# Nanobody mutations against a polymerase beta nucleotidyltransferase domain

The target was a polymerase beta nucleotidyltransferase domain-containing protein from the Patescibacteria group, and the sequence used may be a single domain of it.

Target sequence: MPRQTHEASLRKALARYRPSRAYLFGSRTRGDADAESDIDLLLIKETSQPFLERLKEFALLLPKDLPRVDAFIYTPEEFETMQERENPLVMRALREGTLLYEASH

Starting nanobody (VHH): QVQLVESGGGSVQAGGSLRLSCAASGVTISDYILGWFRQAPGKQREFVAAIGSSSGITYYADSVKGRFTITRDNAKNTMYLQMDSLKPEDTAVYYCNAFRILGLGGFTLYWGQGTQVTVSS

This is the structural model for those sequences.
């Protein structure tokens, strides 16, 4: 996370959403981000909701003054399957990503 | 006045290909997560594919993975769905959408009107 105020806001939204894990990746993890850089998130969450409903629910928890947030939200089963098949998004998140949030036991 | 207009639908035999387009006006698609959804008669609308505003980020439903490819052309304000190895099960009305997170509990969501895809055996 390049800026502390963005990170604090993201962590607060993530704590309310309660994913199993959330990775930040893309330009923000490479250290070349600026104020207009997108925030790319990969979230893993137990849910029976369809893809778009996951995004709507998460969007309701985010503060207004963040840069654009691209979030993709997978179930653990979807994530495991994508990892086994070497999905490019999952492999980028695992290779480049920073673990921003992980649920407590 | 925001419009998303799908085109490229039609009838093909199983195993065939189609390319759908979603042309946008009134918005700049580079600001949006873009998606394709479909609805077969008597069924609920289901997710097909999405592409983030960042380069190279895509997500596909399991039923279409390896056969469908979503791309975007920000200069033409248009996105595409290349559909290969089509099956009768892919028969549906296909809708594009544009989704943007606004914060403070808000989001913007636009839908197109749909284009019919029919795959016969």
């Amino acid at each position: 996370m390049p800026r502390q105020t963005h990170e604090a806001s993201l962590r607060k939204a993530l704590a309310r959403y309660r994913p199993s894990r959330a990775y930040l990746f893309g330009s923000r993890t490479r250290g070349d981000a600026d104020a207009e850089s997108d925030i790319d998130l990969l979230l893993i969450k137990e849910t029976s909701q369809p893809f778009l409903e996951r995004l709507k629910e998460f969007a309701l928890l985010l503060p207004k003054d963040l840069p654009r947030v691209d979030a993709f939200i997978y179930t653990p089963e979807e994530f495991e399957t994508m990892q086994e098949r070497e999905n490019p998004l999952v492999m980028r998140a695992l290779r480049e990503g920073t673990l921003l949030y992980e649920a407590s036991h | 006045q925001v419009q998303l207009v799908e085109s490229g639908g039609g009838s093909v035999q199983a195993g065939g290909s189609l390319r759908l387009s979603c042309a946008a006006s009134g918005v700049t698609i580079s600001d949006y997560i873009l998606g394709w959804f479909r609805q077969a008669p008597g069924k609920q609308r289901e997710f097909v594919a999405a592409i983030g505003s960042s380069s190279g980020i895509t997500y596909y439903a399991d039923s279409v993975k390896g056969r469908f490819t979503i791309t975007r052309d920000n200069a033409k304000n248009t996105m595409y769905l290349q559909m290969d190895s089509l099956k009768p099960e892919d028969t549906a009305v296909y809708y594009c959408n544009a989704f943007r997170i606004l914060g403070l509990g808000g989001f913007t969501l636009y839908w197109g009107q749909g284009t019919q895809v029919t795959v016969s055996s």

The site spanned a helical stretch from target F51 to L60, the loop after it bearing K64 and R68, and strands bearing D40, D70 and F72. Both chains are numbered sequentially, without an antibody numbering scheme.

All structures and binding effects described here came from computation, and none was measured at the bench. Each variant was made from, and compared with, the reference, meaning the best design up to that point.

## The helix face and CDR2

The CDR3 mutation F99->A scored below the starting design. Binder F99 had rested against L52, L55 and K56 on the target helix, and with alanine there the complex could not be modelled with confidence. A methyl group probably left too much of that largely nonpolar surface uncovered.

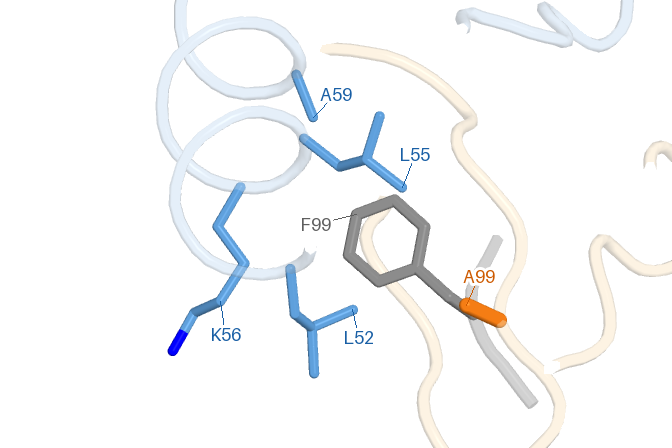
F99->A beside target L52, L55, K56 and A59, with the old side chain in gray, the new one in orange and target residues in blue. The close-ups each come from a single predicted structure, whose polar contacts are dashed; the text counts only contacts that most of the models share.

With I51->R in CDR2 and N97->R in CDR3, predicted affinity was lower. Binder position 51 only grazed target F72 before and after. The new R97 pressed against target L52, while binder L109 lost its contact with that leucine. Bringing charge to a hydrophobic patch may have been costly, but neither mutation was tested alone.

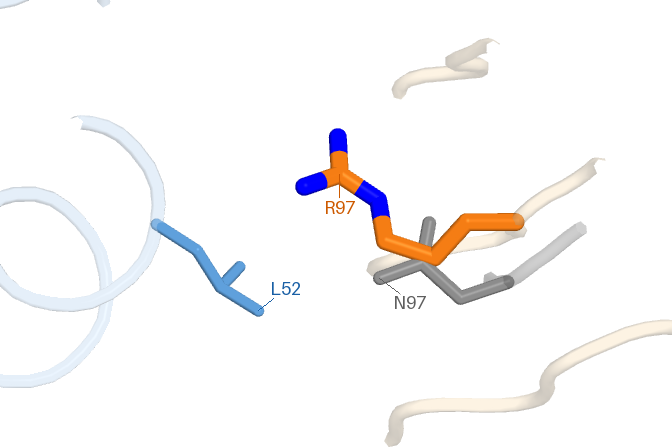
N97->R beside target L52.

A variant pairing S54->D and S55->P in CDR2 was expected to be a weaker binder. Binder S54 had hydrogen bonded to target D38, D40 and, through the backbone, D70, while S55 lay at the edge of target R92. The variant had no reliable placement on the target. Aspartate could have been repelled by the acidic cluster, proline could have distorted the loop, or both.

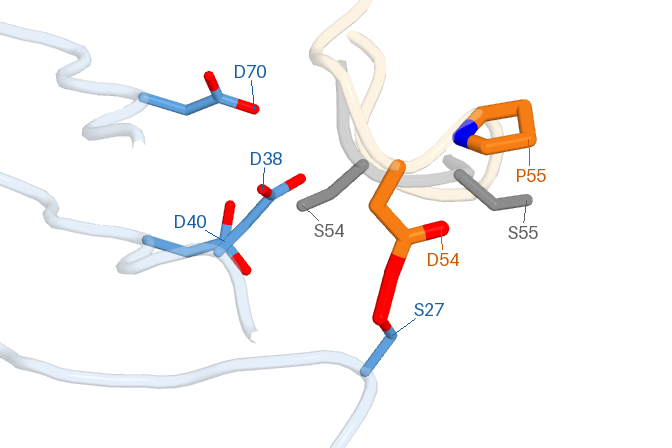
S54->D and S55->P near target S27, D38, D40 and D70.

G52->H, also in CDR2, scored below the reference. The glycine had only brushed target D70 and F72, and the histidine variant gave no trustworthy binding geometry. Glycine's value may have lain in taking up so little room beside the target strand.

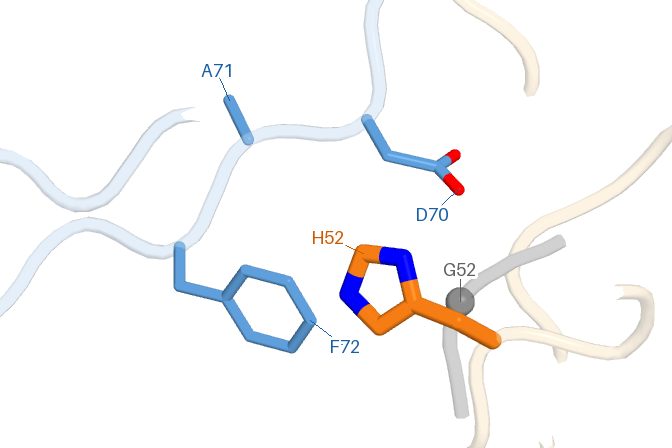
G52->H near target D70, A71 and F72.

## The CDR3 tip and the target strands

Predicted affinity was higher with L104->D in CDR3, and this variant became the reference. The leucine had lain against target K64 and made a backbone hydrogen bond with target L62. Aspartate kept only the K64 contact. Although an acid can complement a lysine, no salt bridge appeared, and the contacts did not explain the gain.

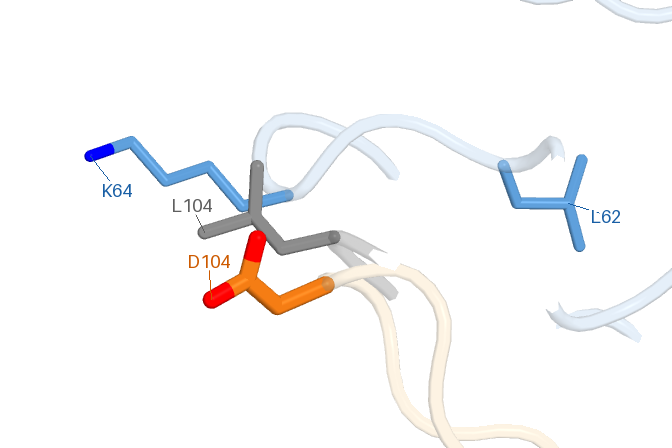
L104->D beside target L62 and K64.

G52->I scored far below the new reference. As with histidine, the glycine's light touch on target D70 and F72 gave way to a complex that could not be confidently placed. Since a polar ring and a branched hydrocarbon both fared badly, the likely issue was space, or a backbone shape that glycine permits.

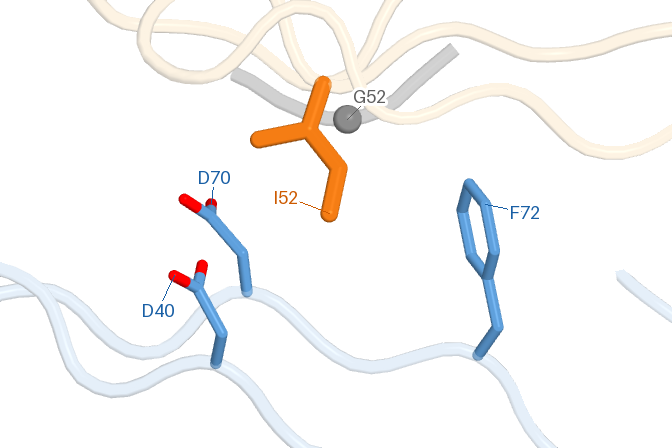
G52->I near target D40, D70 and F72.

S53->N in CDR2 left predicted affinity about unchanged. Serine had made both side-chain and backbone hydrogen bonds with target D70. Asparagine kept the backbone bond and leaned against D70, while binder S54 picked up a backbone bond to the same residue. The exchange appeared to be even, and S53 stayed.

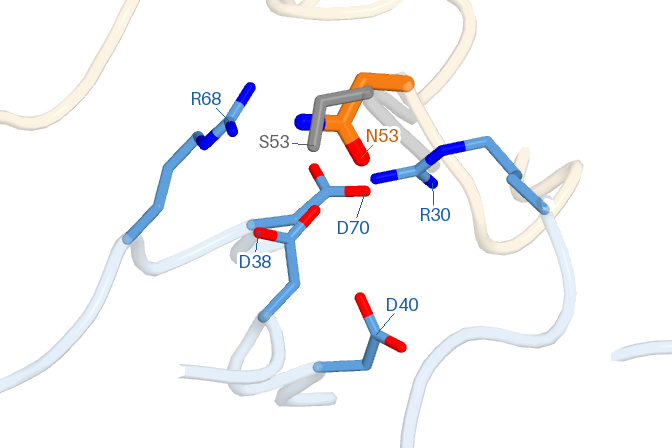
S53->N among target R30, D38, D40, R68 and D70.

The variant with S55->V scored level with the reference. Serine had only skimmed target D40, D70 and R92, whereas valine settled against F25 and D40. Elsewhere, binder I101 gained contact with target L62. Covering an aromatic ring may have been offset by crowding a carboxylate with a nonpolar group, and the mutation was not kept.

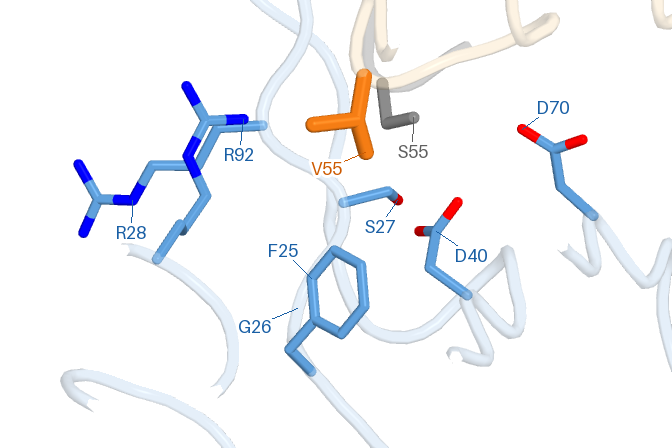
S55->V near target F25, D40, D70 and R92.

With I57->L in CDR2, the nanobody was expected to be a stronger binder, and it became the reference. Isoleucine had contacted target F25, F72 and L89; leucine held these and also reached L42. Binder I33 gained target F72, and binder S54 gained contact with target D38 and a backbone hydrogen bond to D70. Leucine branches farther from the backbone, which probably let it fit this hydrophobic pocket better at the same size.

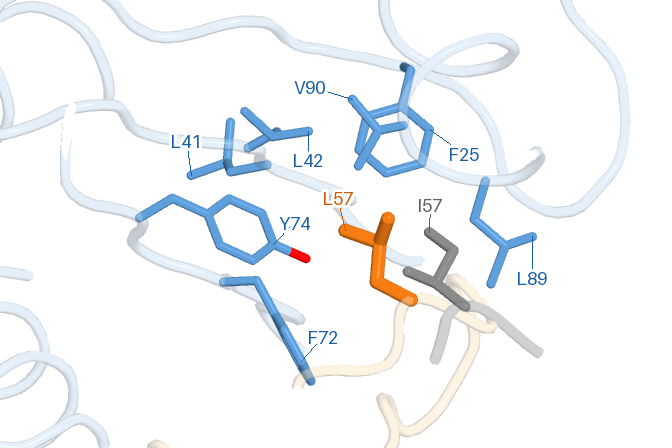
I57->L among target F25, L42, F72 and L89.

## Around target R68 and the helix end

Combining D31->E in CDR1 with G105->K in CDR3 made no appreciable difference to predicted affinity. Binder E31 still touched target R68 but lacked the aspartate's salt bridge. Where glycine had scarcely met the helix end, K105 lay against target L60 and made a backbone hydrogen bond with L62, but also came near the like charge of target R16. Gains and losses may have cancelled, and neither mutation was kept.

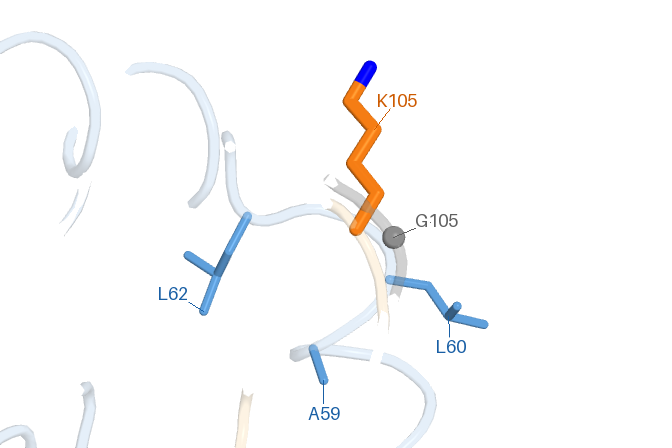
G105->K beside target A59, L60 and L62.

The CDR3 pair R100->Y and F107->W scored above the reference and replaced it. Binder R100 had placed a positive charge close to target R68, whereas tyrosine packed against that arginine. W107 covered target K56 and A59 as phenylalanine had, and binder S54 lost its contacts with target D38. Relief of charge repulsion was a plausible cause, as was the broader tryptophan ring, but their shares could not be separated.

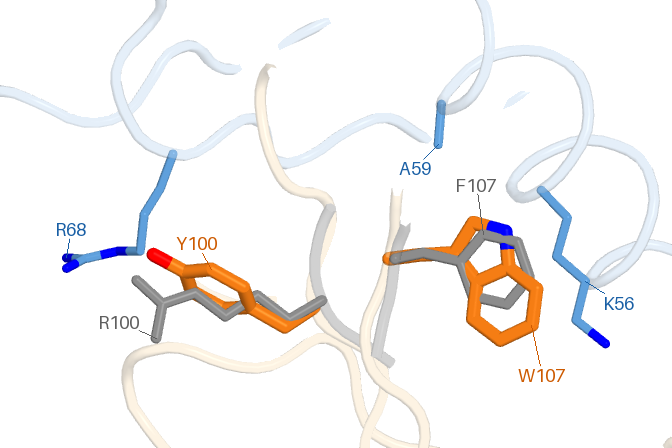
R100->Y and F107->W beside target K56, A59 and R68.

## The CDR2 pocket and the acidic cluster

L57->I, restoring the original residue, gave a far lower predicted affinity. Isoleucine kept target F25 and L89 but lost L42 and F72. Binder I33 also lost target F72, and binder S55 lost a backbone hydrogen bond to target D70. New contacts from binder S54 to target D38 and binder W111 to target L52 evidently did not compensate. Leucine was thus preferred in both directions, suggesting that side-chain shape here helped seat the whole loop.

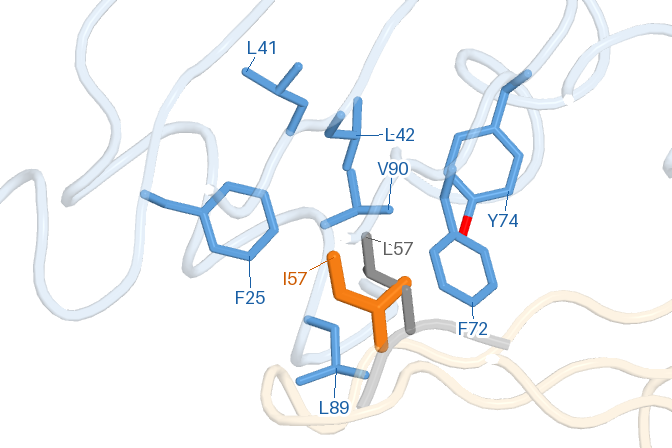
L57->I among target F25, L42, F72 and L89.

The S54->E variant was expected to be a weaker binder. Glutamate kept the backbone hydrogen bond to target D70 but gave up serine's bond to D40. It lay against D38, with its negative charge close to both D38 and D40. That repulsion probably outweighed a new hydrogen bond from binder Y59 to target R54.

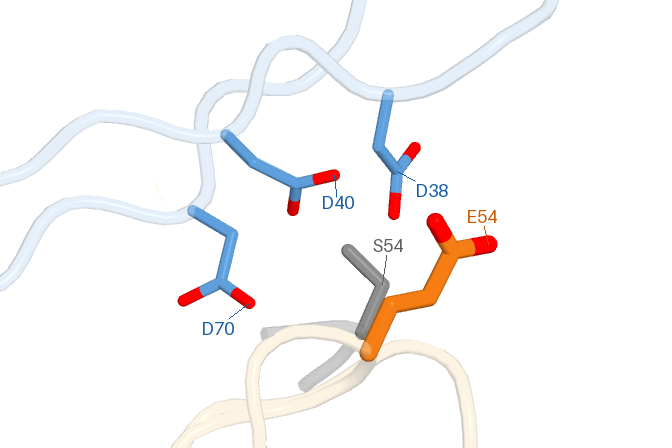
S54->E beside target D38, D40 and D70.

S54->R also scored below the reference. Arginine kept the backbone bond to target D70 and formed a salt bridge with D38, but it lost the D40 hydrogen bond and approached the positive charge of target R68. With acidic and basic residues so close together, this spot seemed to suit a small neutral hydroxyl better than either charge.

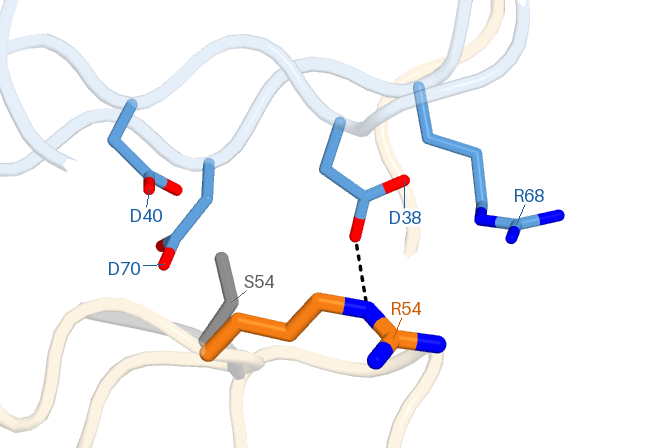
S54->R among target D38, D40, R68 and D70.

## The hydrophobic groove and the interface rim

I101->F in CDR3 raised predicted affinity and became the reference. Isoleucine had touched target A59 and V69. Phenylalanine kept both and extended to L55, F58, L62 and A71. The ring appeared to fill a nonpolar groove between helix and strand that the smaller side chain had only partly occupied.

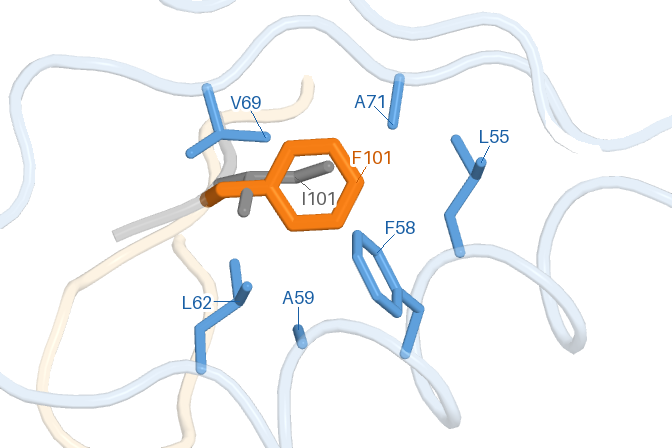
I101->F among target L55, F58, A59, L62, V69 and A71.

G56->Y in CDR2 scored about the same as the reference and was not carried forward. Tyrosine, like glycine, made only glancing contact with target L89, although binder L57 gained contact with target V90. The ring apparently found little surface to cover.

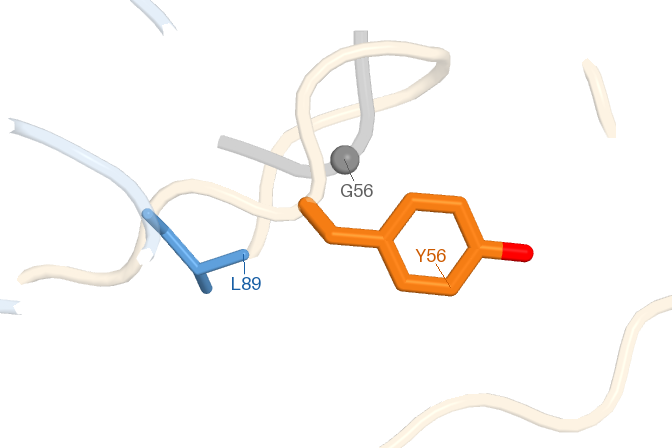
G56->Y near target L89.

Predicted affinity held steady with D104->N, so the aspartate remained. Asparagine kept the contact with target K64, and the backbone hydrogen bond to target L62 returned. Removing the charge at no evident cost argued against attraction to K64 as the main source of aspartate's earlier advantage.

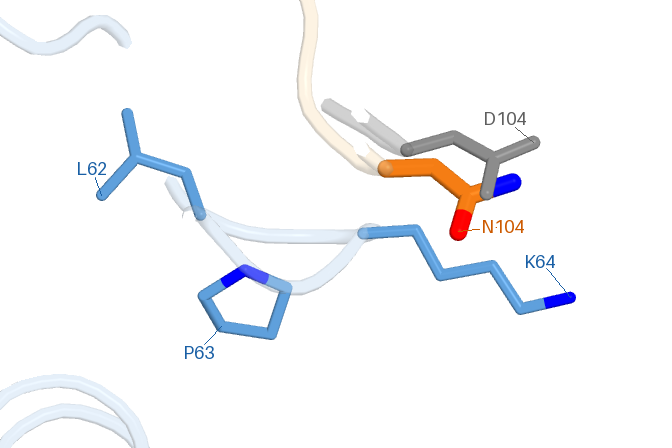
D104->N beside target L62, P63 and K64.

The D31->N variant was expected to bind about as well as the reference and was not adopted. In this background, binder D31 made a backbone hydrogen bond with target R68; asparagine hydrogen bonded to that arginine and rested against it. A negative charge did not seem necessary at this position.

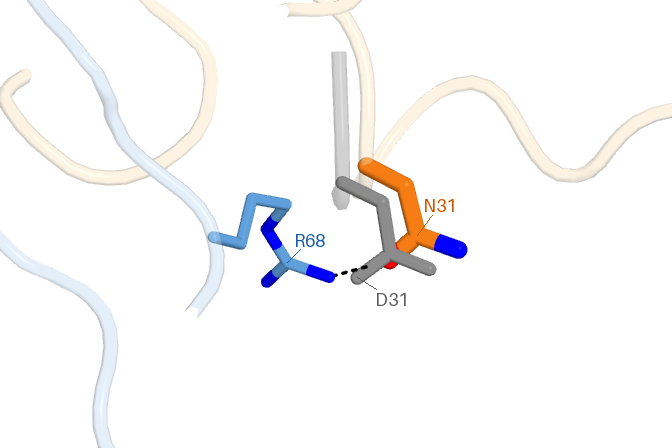
D31->N beside target R68.

D104->F scored on a par with the reference, which stayed in place. Phenylalanine lay against target K64, as aspartate had, and added the backbone hydrogen bond with target L62. An acid, an amide and an aromatic ring were therefore about equivalent here. Neither charge nor polarity accounted for the original leucine having done less well.

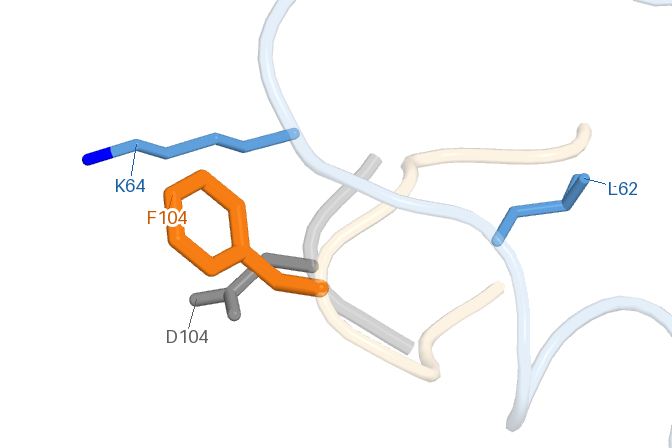
D104->F beside target L62 and K64.

## What this target wants from a binder

The best design overall carried I57->L, R100->Y, I101->F, L104->D and F107->W. It scored far above the starting nanobody, and its interface was predicted with confidence.

Final sequence: QVQLVESGGGSVQAGGSLRLSCAASGVTISDYILGWFRQAPGKQREFVAAIGSSSGLTYYADSVKGRFTITRDNAKNTMYLQMDSLKPEDTAVYYCNAFYFLGDGGWTLYWGQGTQVTVSS

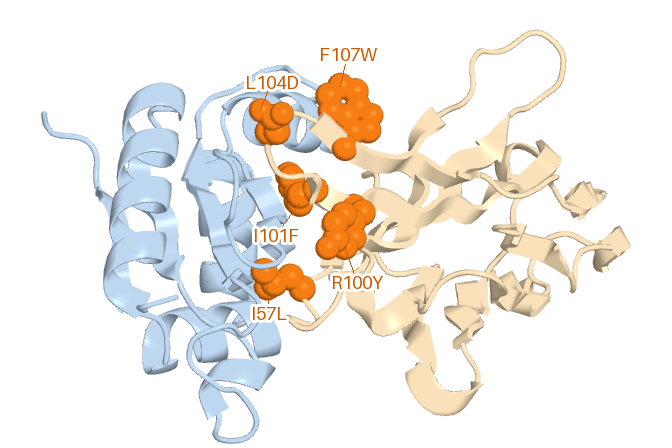
The final complex, with the target in pale blue, the binder in pale orange and side chains that differ from the start as orange spheres.

The predictions favored aromatic coverage of the target helix. Binder F99 lay over target L52, L55 and K56, and binder F101 filled the groove lined by target F58, L62 and V69. Binder W107 on the helix and Y100 against target R68 were supported only as a pair. Binder F37, F47 and Y59 covered target L52 and F51, but were never varied.

On the strand side, the predictions favored leucine at binder position 57, in the pocket of target F25, L42, F72 and L89. They also favored glycine at binder position 52 and serine at 54, within a CDR2 loop that hydrogen bonded to target D40 and D70. Binder positions 31, 53 and 56 were more forgiving, position 55 accepted valine, and position 104 took aspartate, asparagine or phenylalanine about equally.

The choices to avoid, by these predictions, were bulk at binder position 52, either charge at 54, isoleucine at 57 and alanine at 99. Arginines at binder positions 51 and 97, and proline at 55, remained suspect, having appeared only in paired mutations that lowered predicted affinity.